# Design review: a minibinder against a bacterial DUF985 domain-containing protein

Target, a DUF985 domain-containing protein: MDAARLIEHLQLEPHIEGGFFRRSYTSSATSQAEISSLPGTAASRPAMSSIYYLLSNHSPTGFLHRNRSEIMHYWQGGGAIRYTLLLQDGSLRCAVLGPDLLAGQQLQLLAPANCWKASELIASHYDYGLISEAVCPGFDYQDHQLATPIDIQSQFSQHWPTLAHLVKALPHNENRP

Starting minibinder: SREILDREARIIEDALHEAYRALDRLAQLMGGEDKRRLERLRDAVLDLHQEFFSAAWRIRKRL

Predicted structure:
Amino acid sequence: MDAARLIEHLQLEPHIEGGFFRRSYTSSATSQAEISSLPGTAASRPAMSSIYYLLSNHSPTGFLHRNRSEIMHYWQGGGAIRYTLLLQDGSLRCAVLGPDLLAGQQLQLLAPANCWKASELIASHYDYGLISEAVCPGFDYQDHQLATPIDIQSQFSQHWPTLAHLVKALPHNENRP
Amino acid sequence: SREILDREARIIEDALHEAYRALDRLAQLMGGEDKRRLERLRDAVLDLHQEFFSAAWRIRKRL
Repeated sequence: MDAARLIEHLQLEPHIEGGFFRRSYTSSATSQAEISSLPGTAASRPAMSSIYYLLSNHSPTGFLHRNRSEIMHYWQGGGAIRYTLLLQDGSLRCAVLGPDLLAGQQLQLLAPANCWKASELIASHYDYGLISEAVCPGFDYQDHQLATPIDIQSQFSQHWPTLAHLVKALPHNENRP
Repeated sequence: SREILDREARIIEDALHEAYRALDRLAQLMGGEDKRRLERLRDAVLDLHQEFFSAAWRIRKRL
């Protein structure tokens, strides 16, 4: 099983954050979101939703983004994936999702609400890494934010040299002749 | 052709990403309802960017 076959069989599409995804489930049940920090919204959310998420050798980075929901990540197969979490308290946490528990890899990882998160495929014999994500409350685009350099530099400036490559850059970032 | 699609798609994707960043910066300068309105627009642009990214990929596969 390779990346191309997984993308086809799971009907994955590319994500602007990097990698490939498909929403596999959205609850019919709703929640008056405990995301009360979302000012001016009385909007309900699905109780939960889930996605497949795949990184490949051609798209090996899930760039830094933030969600108001908690997200539990489940390793599903292939290569291991490195996660970087920028927590609301200013701390940085790294973990590797993968099957090698004796090497300290994990099968599951909780990303708390409102943390910045990035993922990177670790090189291996596999050309992919596959995970599932459970999102609670369920996904809504108003809860999701893609990081800009200013977002990271304003709150995590001490980490910027090691984080810059995890922020999605503009392809025409040349502003000089 | 595929070359034309790639060029125009890159232009559109860059423009949407720039709009996202600009709306975010503008929202950070505002408060109250003006800030919330700009944040909703920023988020809508991000959603549009994702929809276009998916559409372009599907079209490219058919070429």

All structures and binding effects described here were predicted by computation, and none is an experimental finding.

## Acidic and polar positions along the two helices

Round 1 introduced D14I and D24A, which together were predicted to loosen binding relative to the starting design, the first parent sequence. Both changes replaced an aspartate on binder helix 1 with a nonpolar residue. Neither sequence could be placed reliably on the target, so no contacts explained the decline.

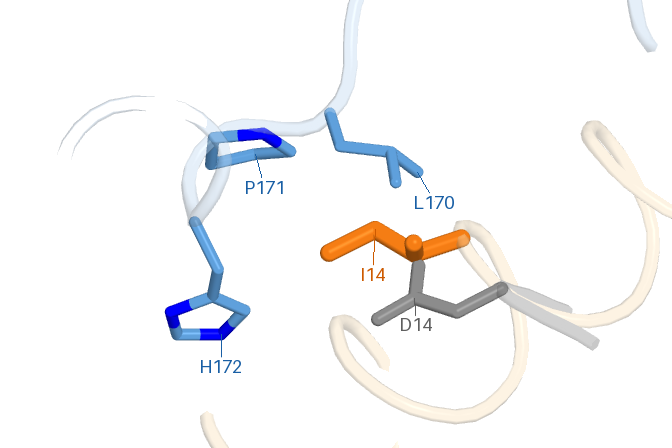
D14I is shown with target Leu170, Pro171 and His172, with the old side chain in gray, the new one in orange and the target's residues in blue. Here and below, any dashes link polar atoms that lie close in one sampled model; the description keeps to bonds found in a majority of the models.

In round 2, the modelled interface for D47L with Q50F was likely worse than that of the parent sequence. Making these two positions on binder helix 2 hydrophobic left the binding mode unresolved, and both changes were dropped.

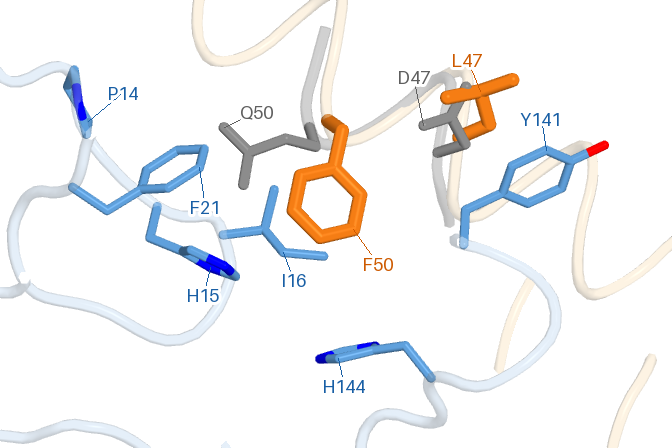
Q50F and D47L are shown with target Pro14, His15, Ile16, Phe21, Tyr141 and His144.

Carrying D14L alone in round 3, the binder was expected to bind worse than the parent sequence. Again there was no dependable structure to interpret, but this time the loss belonged to one change. The binder kept Asp14.

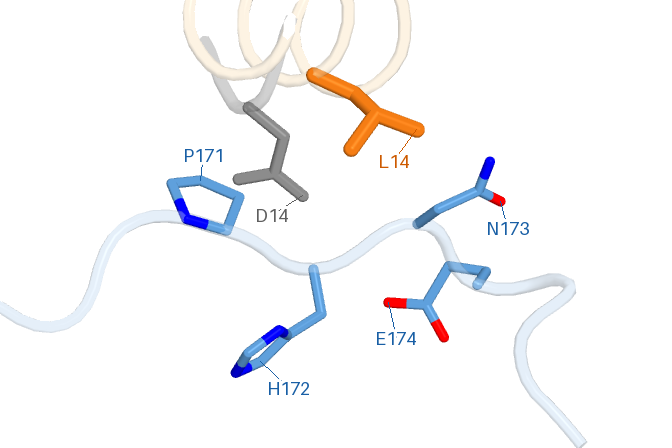
D14L is shown with target Pro171, His172, Asn173 and Glu174.

Engineered into the parent sequence in round 4, S54R and W57V weakened predicted binding. The pair added a positive charge to helix 2 and removed a large aromatic ring. With the binder's placement uncertain before and after, the cause stayed open, and the starting design remained the parent sequence.

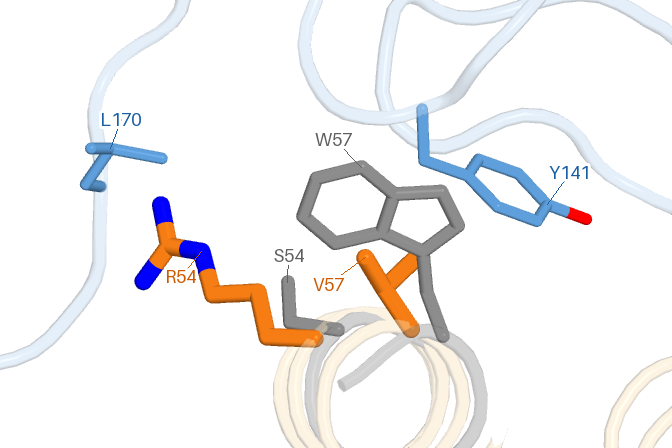
W57V and S54R are shown with target Tyr141 and Leu170, with the old binder laid onto the new pose.

In round 5, the computed interface for E18V with L46Q was far better than that of the parent sequence. The binder now took up a well-defined position, with its Val18 against target Pro171. Binder Gln46 touched target Ile16 and hydrogen-bonded to the backbone of target His144 and Leu146, as well as to the His144 side chain.

Leucine cannot make those side-chain bonds, and valine plausibly suited a proline ring better than glutamate did. Either change could have driven the gain, and both were carried forward.

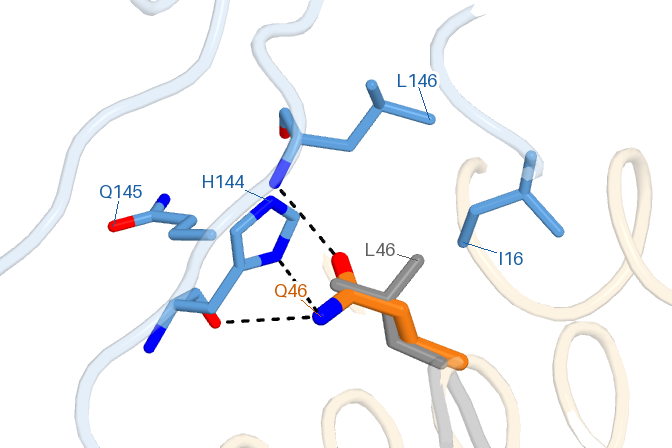
L46Q is shown with target Ile16, His144, Gln145 and Leu146.

## The surfaces around target Ile16 and Ile150

With Q28L and H49V in round 6, the binder was predicted to bind far worse than the parent sequence. Binder Gln28 had hydrogen-bonded to target Asp151, and binder His49 had rested against target Ile16. The variant no longer had a reliable placement and was discarded. Losing the polar group at 28 or shortening the side chain at 49 may have been responsible.

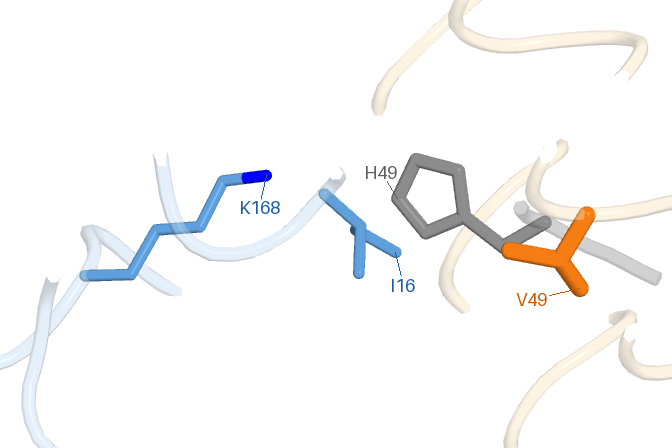
H49V is shown with target Ile16 and Lys168.

Introduced alone in round 7, F53M greatly tightened predicted binding. Binder Met53 lay against target Pro14, His15 and Ile16, just as the phenylalanine had, so the flexible chain may simply have fitted this stretch better than a rigid ring.

Elsewhere, binder His17 gained a hydrogen bond to the backbone of target Lys168, and binder Tyr20 and Gln28 met target Thr148 and Ile150, respectively. Binder Gln50 lost its bond to target His15. These shifts suggested that helix 1 had seated more closely. Met53 joined the parent sequence.

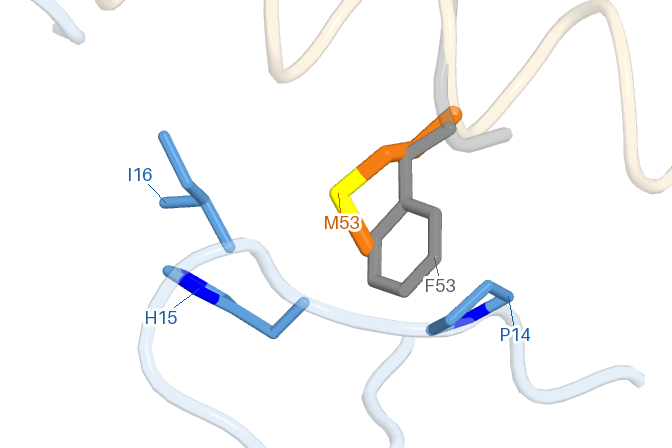
F53M is shown with target Pro14, His15 and Ile16.

In round 8, Q28V with D47Y gave a modelled interface far worse than that of the parent sequence. Binder Gln28 had touched target Ile150, and binder Asp47 had touched target Tyr141, but the variant could not be positioned with any certainty. As in round 6, an aliphatic residue at 28 accompanied the loss, although the bulky tyrosine was an equally possible cause. Neither change was kept.

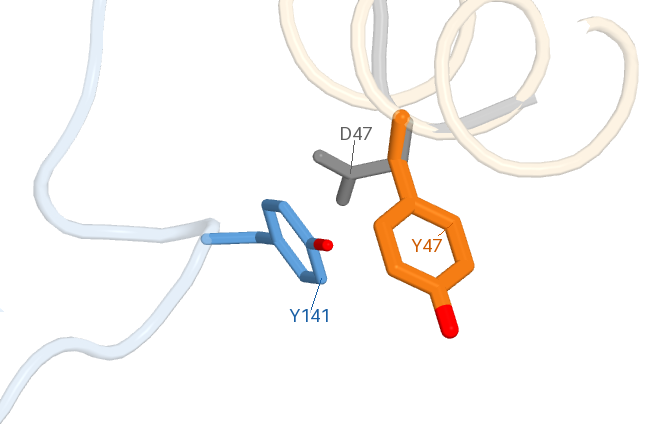
D47Y is shown with target Tyr141, with the variant laid onto the earlier design's pose.

Carrying R21Y and Q50W in round 9, the binder was expected to bind far worse than the parent sequence. Binder Tyr21 retained the arginine's contacts with target Thr148, Pro149 and Leu170, but not its bond to the Lys168 backbone. Binder Trp50 spread across target His15, Ile16, Phe21, Phe139, Tyr141 and His144, giving up the glutamine's bonds to the backbone of Pro14 and Ile16.

Binder Tyr20 and Gln28 also came away from target Thr148 and Ile150. The broader aromatic contact apparently did not repay these losses, and the pair was dropped.

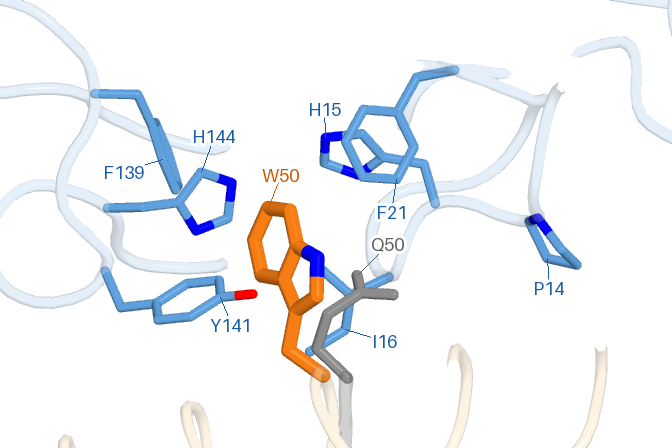
Q50W is shown with target Pro14, His15, Ile16, Phe21, Phe139, Tyr141 and His144.

## Helix 1 beside target Thr148, Asp151 and Lys168

Built into the parent sequence in round 10, R21V and Q28H tightened predicted binding. Binder Val21 still lay against target Thr148 and Leu170, though it lost the Pro149 contact and the Lys168 backbone bond. Binder His28 kept the contact with target Ile150 and added both packing and a hydrogen bond with Asp151.

An imidazole offers a flat face and a hydrogen-bond donor, which may suit neighboring nonpolar and acidic residues. The two changes were not separated, but the arginine's bond was evidently dispensable in this pairing. Both were carried forward.

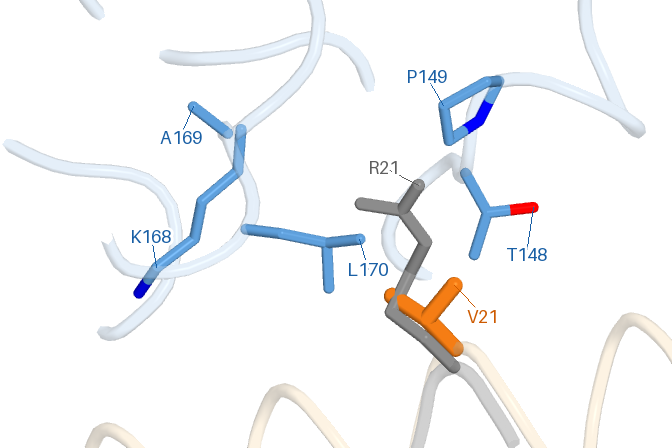
R21V is shown with target Thr148, Pro149, Lys168, Ala169 and Leu170.

In round 11, the computed interface for D24E was about equal to that of the parent sequence. Binder Asp24 had touched and hydrogen-bonded to target Thr148 while sitting near the like charge of target Asp151. Glutamate bonded to target Gln145 instead and touched both Thr148 and Asp151. One bond replaced another and the likely repulsion persisted, which could explain the tie. The binder kept Asp24.

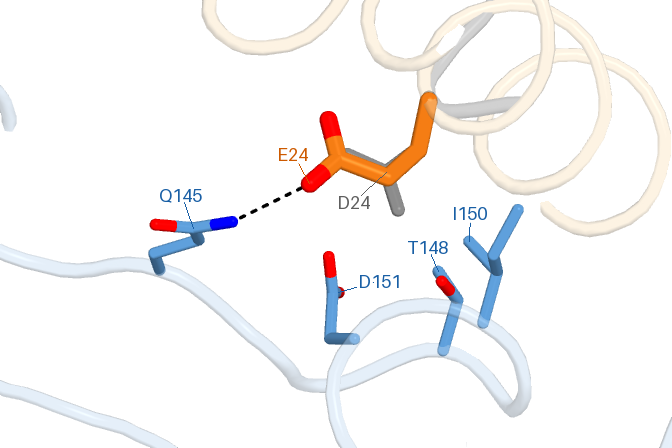
D24E is shown with target Gln145, Thr148, Ile150 and Asp151.

With H17W and Q50H in round 12, the binder was predicted to bind worse than the parent sequence. Binder Trp17 preserved the histidine's contacts with target Lys168 and Leu170, reached Leu146 and added a bond to the Ala169 backbone. Binder His50 touched only target Tyr141, losing the glutamine's Phe21 contact and its bonds to the Pro14 and Ile16 backbone.

The resemblance to round 9 pointed to the loss of binder Gln50, although a cost from the tryptophan could not be excluded. Both changes were set aside.

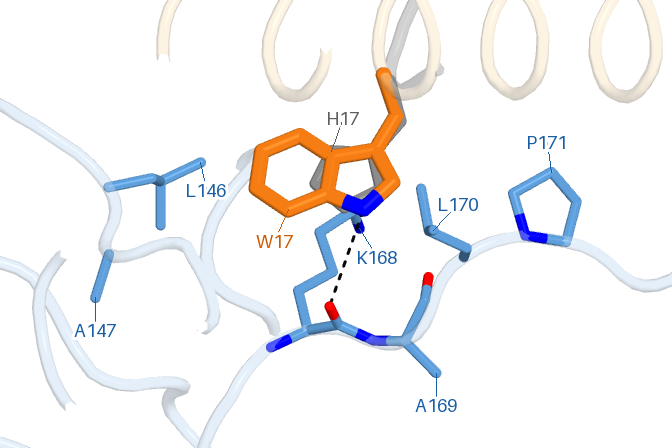
H17W is shown with target Leu146, Lys168, Ala169 and Leu170.

## Contacts at target Tyr141, Ile16 and Asp151

Engineered into the parent sequence in round 13, R7K and D47L roughly preserved predicted binding. Binder position 7 made no lasting contact with the target as either residue, and binder Leu47 leaned on target Tyr141 as the aspartate had. Binder Trp57 lost its contact with target Ile7. A charge at 47 therefore seemed unnecessary, but the parent sequence stayed unchanged.

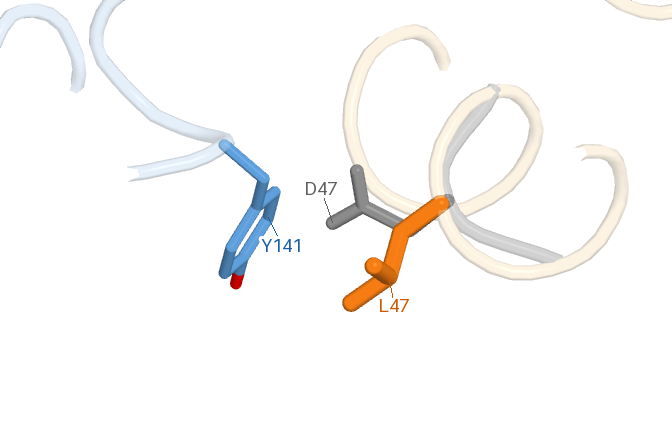
D47L is shown with target Tyr141.

In round 14, the modelled interface for H49M was likely on a par with that of the parent sequence. Methionine took over the histidine's contact with target Ile16, and binder Gln46 gained packing against target His144. Meanwhile, binder His17 lost its bond to the target Lys168 backbone, and binder Met53 and Trp57 parted from target His15 and Ile7, respectively. Position 49 did not appear to need a ring, but His49 was retained.

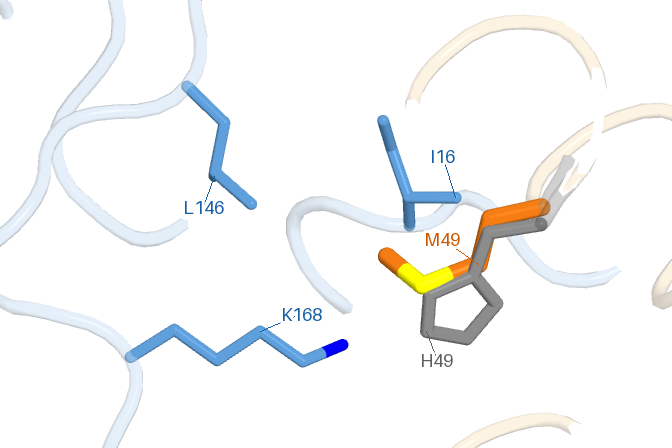
H49M is shown with target Ile16, Leu146 and Lys168.

Carrying H17R and M53F in round 15, the binder was expected to bind far worse than the parent sequence. Binder Arg17 kept the histidine's contacts, added a bond to the target Ala147 backbone and reached Pro171. Binder Phe53 touched the same target residues as methionine. Binder Gln50 regained its bond to target His15, while binder Trp57 lost one to the target Leu12 backbone.

The contacts alone hardly explained so large a drop. Because M53F reversed round 7, it was the likelier cause, though H17R was never tested alone. Neither change was kept.

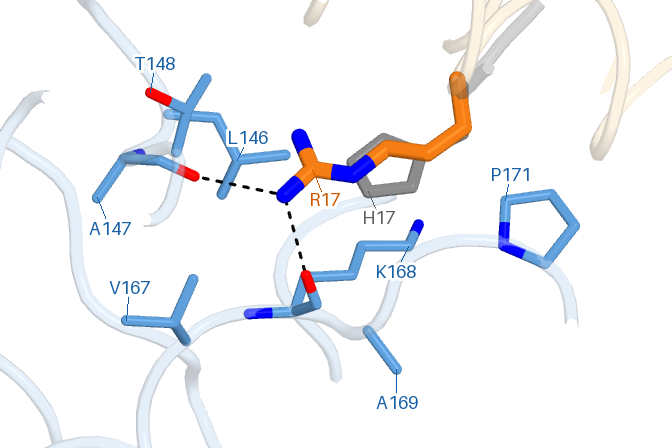
H17R is shown with target Ala147, Lys168, Ala169 and Pro171.

Introduced in round 16, D24Q and R60G left predicted binding about where the parent sequence had it. Binder Gln24 removed the like-charge pairing and hydrogen-bonded to target Asp151 instead of Thr148. Binder His28, however, lost both its bond and its packing with that aspartate, so the two side chains may have competed for one partner. Binder position 60 had no persistent target contact before or after, and the pair was not adopted.

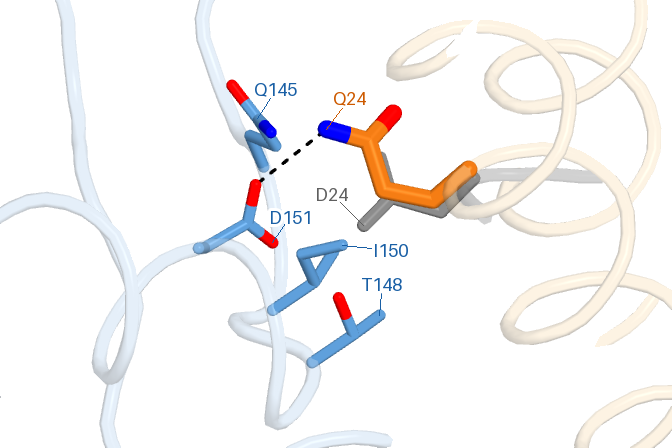
D24Q is shown with target Gln145, Thr148, Ile150 and Asp151.

## The interface as a whole

The best design was the parent sequence established in round 10. It carried E18V, R21V, Q28H, L46Q and F53M, had a confidently modelled interface, and was predicted to bind far better than the start.

Final sequence: SREILDREARIIEDALHVAYVALDRLAHLMGGEDKRRLERLRDAVQDLHQEFMSAAWRIRKRL

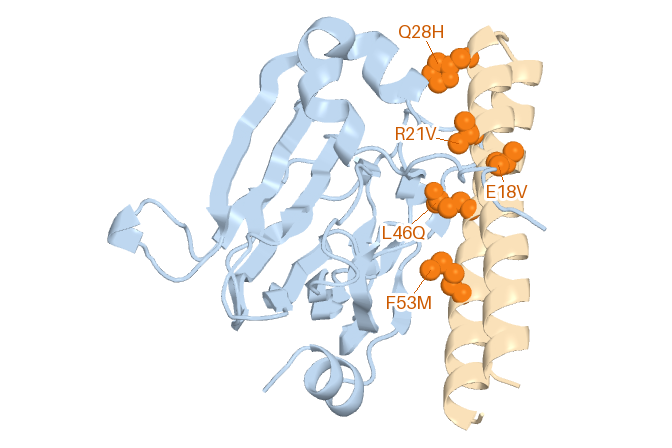
The final complex is shown with the target in pale blue, the binder in pale orange and the side chains that differ from the start as orange spheres.

On binder helix 2, the predictions favored glutamines that bond to the target backbone: Gln46 to target His144 and Leu146, and Gln50 to target Pro14 and Ile16. Flexible Met53, against target Pro14 to Ile16, was the only gain traced to a single change. Binder Trp57 covered target Ile7, Glu13, Pro14 and Phe20, while binder Ser54 and Arg58 engaged target Glu13 through a hydrogen bond and a salt bridge, though none of the three was tested alone.

On binder helix 1, the predictions favored small nonpolar residues at 18 and 21, facing target Pro171, Thr148 and Leu170, and a hydrogen-bonding histidine at 28 beside target Asp151. Each arrived in a paired change. Binder His17 and Tyr20 supplied further bonds to the backbone of target Lys168 and Leu146. Binder positions 7, 24, 47, 49 and 60 tolerated some substitution without benefit.

The predictions disfavored phenylalanine at binder position 53 and, in the starting design, leucine at 14. On the weaker evidence of paired changes, they also argued against aromatic residues at 50 and aliphatic ones at 28. Overall, they favored preserving the glutamines' backbone hydrogen bonds over adding larger side chains that touched more of the target.